# A Minibinder Against a DUF3892 Protein, Swap by Swap

Our target is a DUF3892 domain-containing protein from Chloroflexota.

Here is its sequence: MAKKFDGVIEAVRYKNGQITIVRAFERRGATFSDRVLLDRKEFLERLKKGQRYVIGKRTELLASTFEVQEKSVQVLEQNGGEIISTRPDADHDELEQAPVF

And here is our starting binder: SSNEQIARKLFKTEEERQIFYKWADLKLLYDFIVKQVKRGEKLDEEDIEMIREHIKNLKELLKEMKEKKFPKKKYIKETKEAIEYLEKVIN

Backbone model:
Amino acid sequence: MAKKFDGVIEAVRYKNGQITIVRAFERRGATFSDRVLLDRKEFLERLKKGQRYVIGKRTELLASTFEVQEKSVQVLEQNGGEIISTRPDADHDELEQAPVF
Amino acid sequence: SSNEQIARKLFKTEEERQIFYKWADLKLLYDFIVKQVKRGEKLDEEDIEMIREHIKNLKELLKEMKEKKFPKKKYIKETKEAIEYLEKVIN
């Protein structure tokens, strides 16, 4: 069954190999928000609450329609730190196929 | 999106709405930067370069607003103020 997502990441910014900003659309009830920017702490908070984020783009401004990747973003624990990635075996931050801004 | 709905209420032409969308996108990163600065977060060289590029984009938008006589002075004023603030942040 297709999985429901709570957010769509359209772009990402890295600094020193770590995600520092994501640009996303977030579910607001039956619709999605306009673009928001989340810093790393805010994004981690959402992921740790169990919110599901996928990589994609919005296809219609007046509707909540998206073209998305099926892989979701995960938080992985490593050496006293956290890794944010779409890969389950990642050893560094990486959102595959997300444009960098 | 709510920005599309707002633009349809405020502006009669597509040209005006496109300027509003540019302002909305630039304001998004501006607000993010202001939050970072007010929290006392360190700004490294990459942050400063990002802010320089954003100032450039705001100045281009301000020029477009003036040339096309954008009808809402509020957004022209806010664009000018954003430029001034960011220039102080990096100087």

The structures and binding effects we discuss are all computed predictions, which only experiments could confirm.

## Around the target's strands

We begin with two swaps in the binder, E to Q at position 4 and F to G at position 32. E4, in helix 1, rests against target L62, while F32, in helix 2, covers target I21, L37 and D39. The variant ranks far lower than the start, and we drop it. It has no reliable placement on the target. Glycine removes a broad nonpolar surface and tends to loosen helices, so it is the natural suspect, but we cannot separate the swaps.

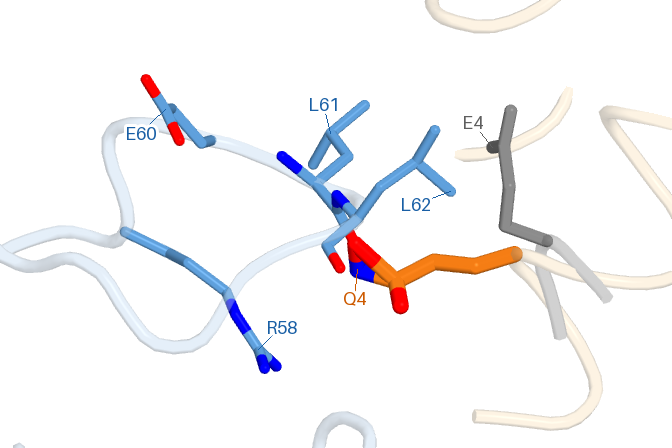
E to Q at position 4 near target R58, E60, L61 and L62, with the old side chain gray, the new one orange and target residues blue. Each close-up shows one of several predicted models, with close polar atoms joined by dashes; the text follows the consensus of the predictions, so the two can differ.

Now take D to E at position 47, in helix 3, where the aspartate forms a salt bridge with target K15. This ranks lower, so D47 stays. The salt bridge survives, and the contacts alone don't explain the drop. Perhaps the longer side chain fits the gap less comfortably.

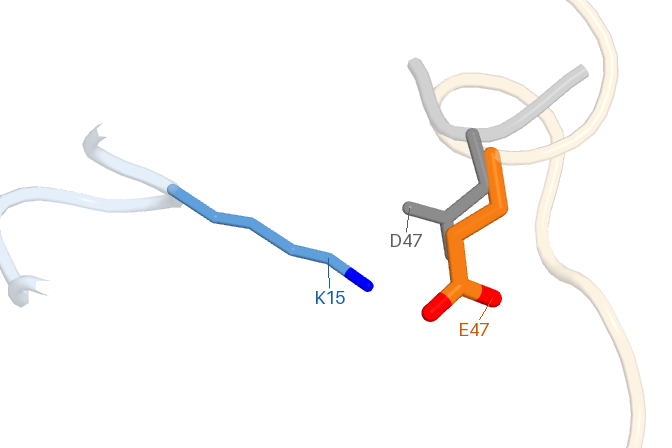
D to E at position 47, beside target K15.

Next come Q to A at position 5, E to N at position 49 and M to Y at position 50. Of the old residues, only M50 steadily touches the target, at R13. The variant ranks higher and becomes the running best. Y50 still lies against target R13 and adds a hydrogen bond to it, while binder E4 gains one to the backbone of target L62. A5 and N49 make no lasting contact. Tyrosine offers arginine both a flat ring and a polar tip, a plausible benefit, though the credit belongs to the trio.

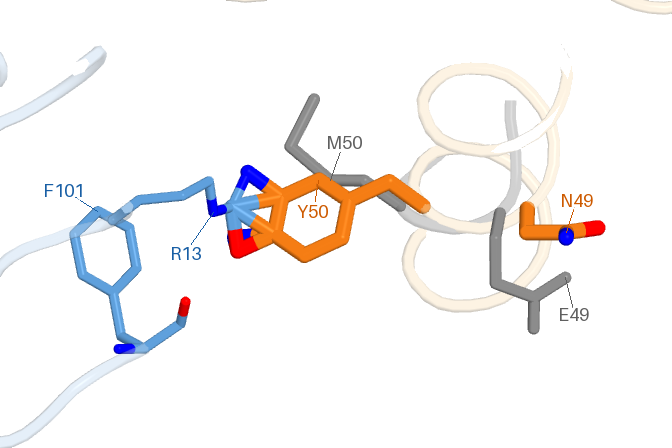
M to Y at position 50 and E to N at position 49, with target R13 and F101.

## The rim of the interface

What about Y to R at position 21? This helix 2 tyrosine has no consistent contact with the target. The variant is superior by the score, and we carry it forward. R21 only grazes target L61, and binder E4 loses its new hydrogen bond, so the contacts explain little. A flexible, charged side chain may simply suit this edge.

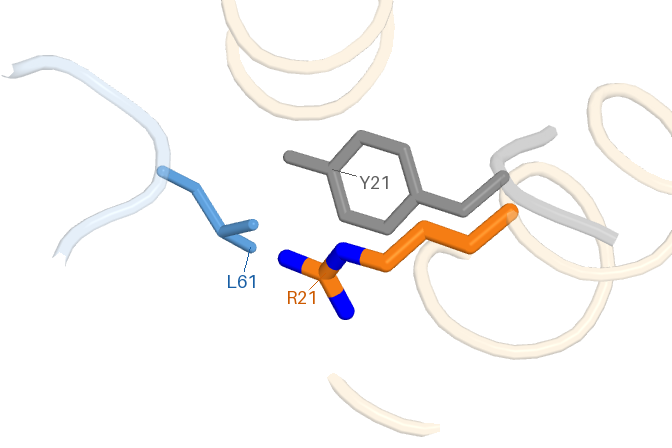
Y to R at position 21, near target L61.

We turn to E to N at position 53 and K to E at position 80, in helices 3 and 4. Neither old residue engages the target. The variant ranks about level with the running best, which we keep. The new residues also stay clear, which probably explains the tie, although binder N3 picks up packing against target D34.

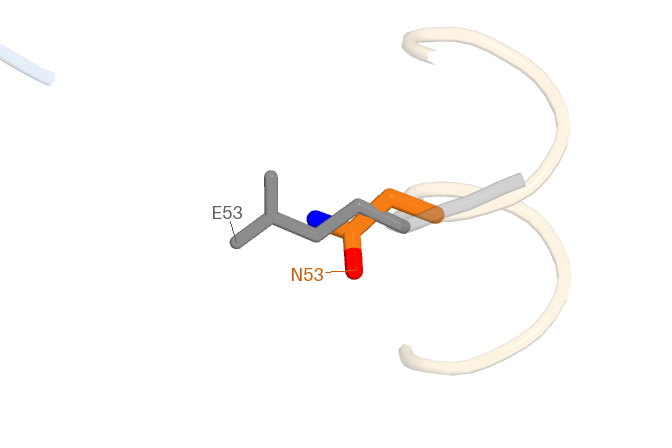
E to N at position 53, with no target residue close enough to draw.

In helix 2, consider A to L at position 24 with K to R at position 35. A24 has no steady partner, and K35, initially salt-bridged to target E42, by now only brushes it. This variant ranks higher, and both swaps join the running best. L24 stays off the target, and binder R35 lightly touches target L37. Elsewhere, binder S1 gains a hydrogen bond to the backbone of target L61, and binder N3 settles against target D34. The benefit may be indirect, through how the binder sits.

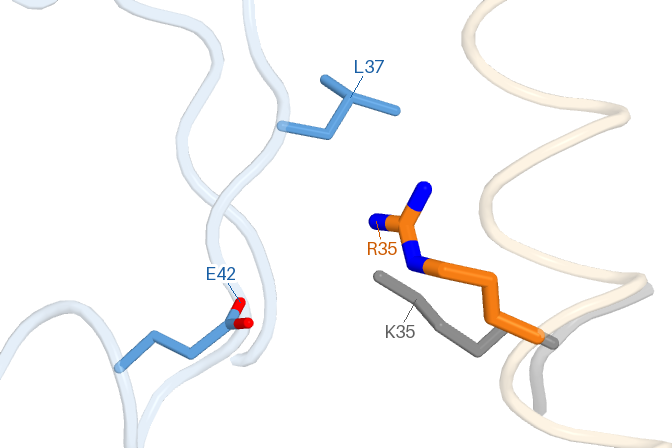
K to R at binder position 35, with target L37 and E42.

On this new background, we revisit E to N at position 53 and K to E at position 80, both still without target partners. By the score it is roughly a tie, and the running best stands. Binder D25 gains a salt bridge to target R35, but neither new residue reaches the target. So an added salt bridge need not improve a design.

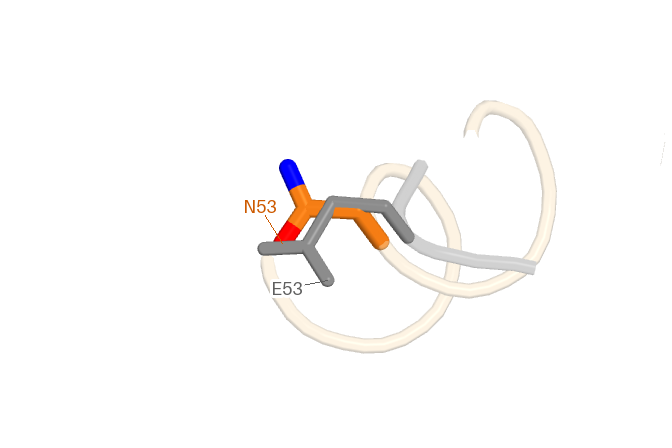
E to N at position 53 on the updated binder, with no target residue within drawing range.

Now to helix 3, with E to L at position 46 and H to L at position 54. E46 lies against target K15, and H54 makes no stable contact. The pair is superior by the score and gives us a new running best. L46 keeps the contact with target K15, L54 remains off the target, and binder L29 now also meets target F101. Leucine may suit the hydrocarbon stem of lysine, and either leucine could steady the helix.

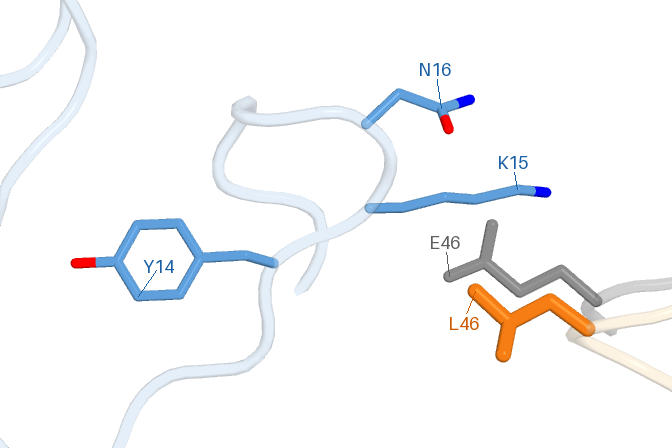
E to L at position 46, with target Y14, K15 and N16.

## The central patch at target L37

Our next swap is L to E at position 28, where the leucine nestles against target R23, R35, V36 and L37. It ranks far lower, and we keep the leucine. E28 retains target R35 and L37, even forming a salt bridge with that arginine, but lets go of target R23 and V36. Binder D25 and R35 gain polar contacts, while other links disappear, including binder L29 with target F101 and binder D47 with target K15. Despite its arginines, this patch seems to favor nonpolar coverage over a matching charge.

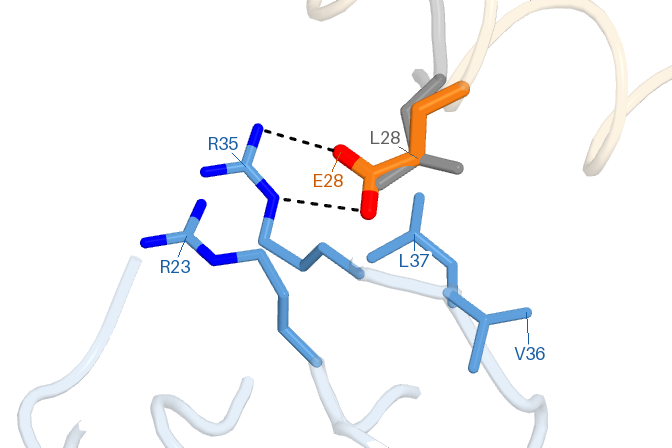
L to E at position 28, with target R23, R35, V36 and L37.

Then we have A to D at position 5 and L to V at position 29. A5 skims target L62, and L29 presses on target L37 and F101. The result is far inferior by the score and is set aside. D5 still skims target L62, but V29 loses target F101 and hardly reaches L37. Valine is probably too short, although both new residues are also poorer helix formers.

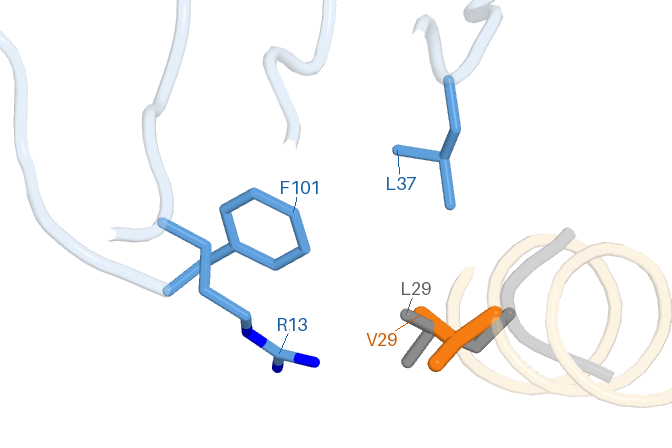
L to V at position 29, with target R13, L37 and F101.

Suppose we swap D to G at position 25 and L to Y at position 28. D25 just reaches target R35, and L28 sits on target R23, R35, V36 and L37. This ranks far below the running best, so neither swap stays. Y28 touches the same residues as leucine, and G25 has no steady contact. Binder R35 gains polar contacts, but binder S2 loses its hydrogen bond to target D34, and binder L29 and L46 slip off target F101 and K15, respectively. The larger ring may shift the binder, or glycine may weaken the helix.

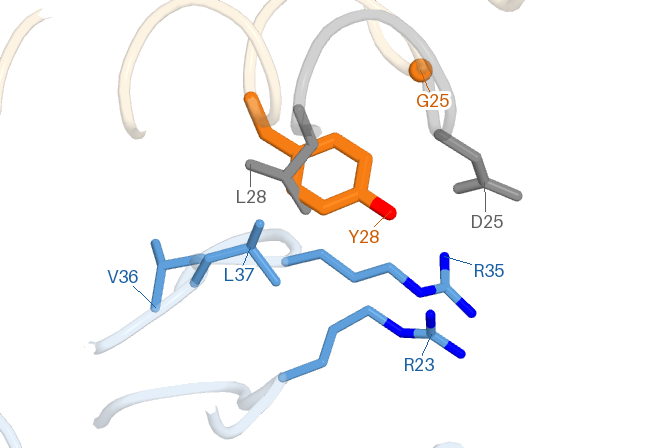
L to Y at position 28 and D to G at position 25, with target R23, R35, V36 and L37.

## The target's loops and neighboring strands

Here are E to I at position 4 and Y to I at position 50. E4 leans on target L61 and L62, and Y50 on target R13. By the score the variant is far inferior, and we discard it. No dependable bound arrangement emerges. Isoleucine branches close to the backbone and lacks a polar tip, which could hurt at either site.

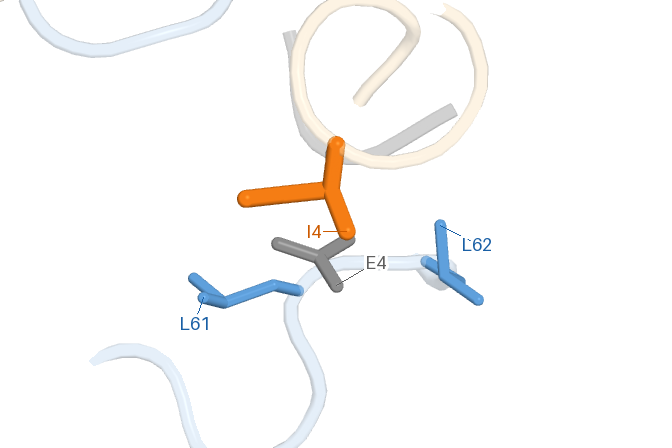
E to I at position 4, with target L61 and L62.

The next variant combines D to Y at position 25, L to N at position 28 and F to W at position 32. D25 grazes target R35, while L28 and F32 both cover target L37 and its neighbors. It ranks far lower, leaving the running best unchanged. Its placement is too uncertain for us to read contacts. A polar residue at 28 would echo the trouble with glutamate, but the two bulky rings could also crowd the interface.

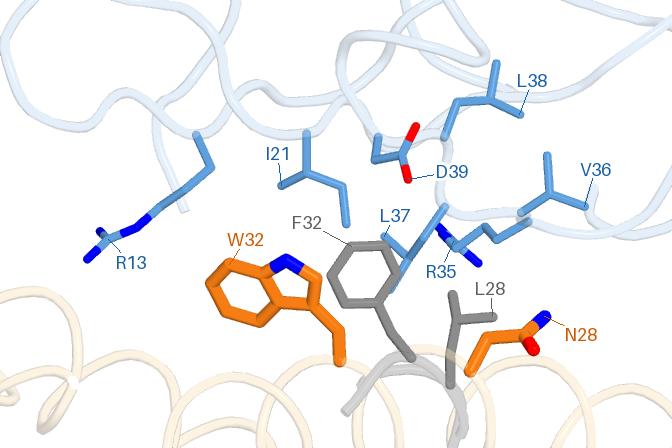
F to W at position 32 and L to N at position 28, with target R13, I21, R35, V36, L37, L38 and D39.

Now consider N to V at position 3, E to I at position 4 and F to N at position 32. N3 hydrogen-bonds to target D34, E4 touches target L61 and L62, and F32 covers target I21, L37 and D39. The combination is far inferior by the score and goes no further. The prediction finds no convincing way to seat it. Valine's side chain cannot hydrogen-bond, and asparagine lacks phenylalanine's nonpolar face, though any of the swaps could be responsible.

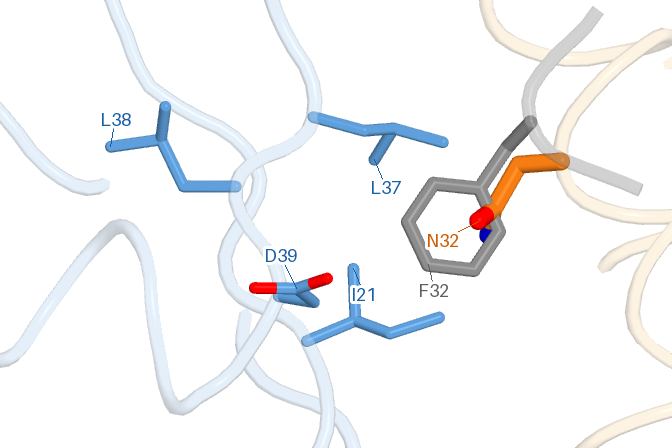
F to N at position 32, with target I21, L37, L38 and D39.

What happens with R to I at position 21 and R to Q at position 35? Binder R21 now rests on target L61, and binder R35 brushes target L37. The variant ranks far lower, so both arginines remain. Binder I21 touches target L62 as well as L61, while Q35 loses contact. Meanwhile, target L61 loses its hydrogen bonds with binder S1 and its packing with binder E4. Extra local contact may come at the cost of dislodging the binder's N terminus.

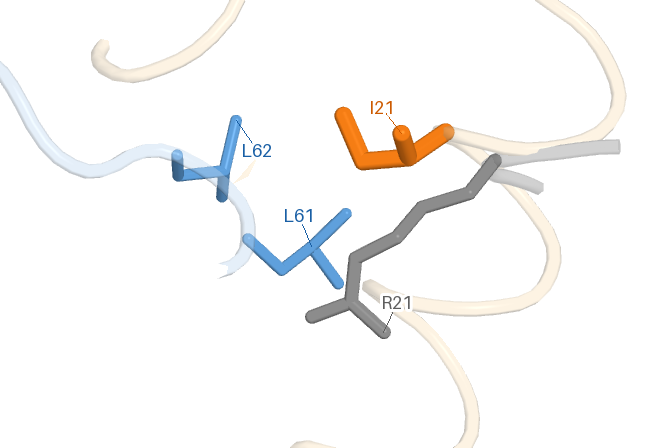
R to I at binder position 21, with target L61 and L62.

Take S to N at position 1, L to G at position 28 and E to D at position 53. S1 hydrogen-bonds to target D34 and the backbone of target L61, L28 covers the central patch, and E53 has no target partner. This ranks far lower and is not kept. We get no trustworthy model of the complex. Losing leucine 28 is a likely cause, although the other swaps may contribute.

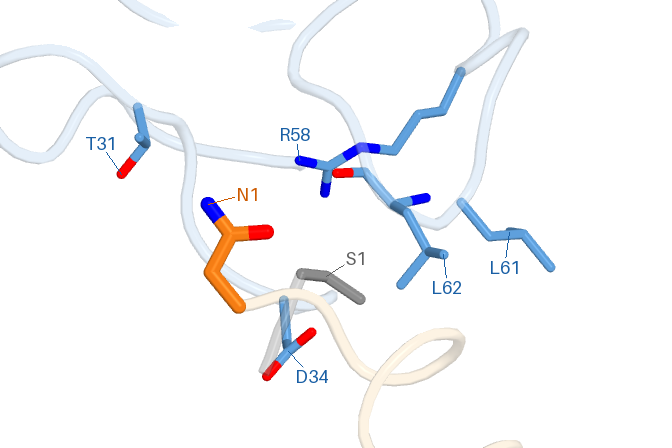
S to N at position 1, with the variant laid onto the earlier design's pose beside target T31, D34, R58, L61 and L62.

## The whole interface

The best design overall ranks far higher than the start, and its interface is confidently predicted. It carries the new residues A5, R21, L24, R35, L46, N49, Y50 and L54.

Here is its sequence: SSNEAIARKLFKTEEERQIFRKWLDLKLLYDFIVRQVKRGEKLDELDINYIRELIKNLKELLKEMKEKKFPKKKYIKETKEAIEYLEKVIN

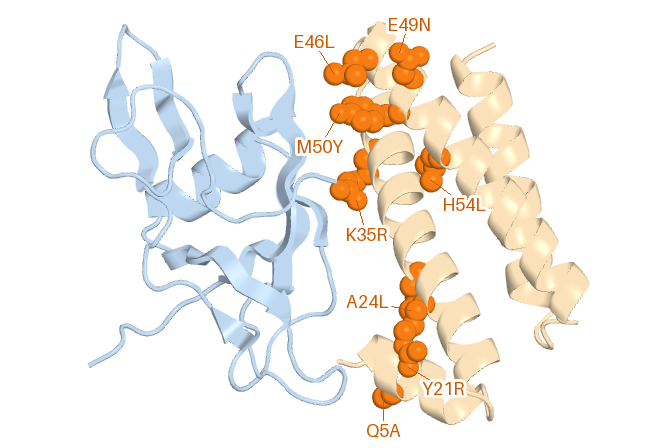
The whole final complex, with the target pale blue, the binder pale orange and side chains that differ from the start as orange spheres.

So what does this target want? The predictions favor a nonpolar center, with binder L28, L29 and F32 gathered around target L37. At the N terminus, they favor the small polar residues S1, S2 and N3 bonding to target D34, with binder S1, E4 and R21 meeting the target's L61 loop. Around the edge, they favor binder Y50 on target R13, binder L46 and the acidic D44 and D47 at target K15, and binder R39 paired with target D39.

The clearest things to avoid are glutamate at binder position 28 and, less severely, at 47. Combined swaps also argue against other replacements of L28 or F32, shortening L29, putting glycine in helix 2, or removing the binder's arginines at 21 and 35 together. Above all, the predictions favor preserving the central packing over trading it for a new salt bridge.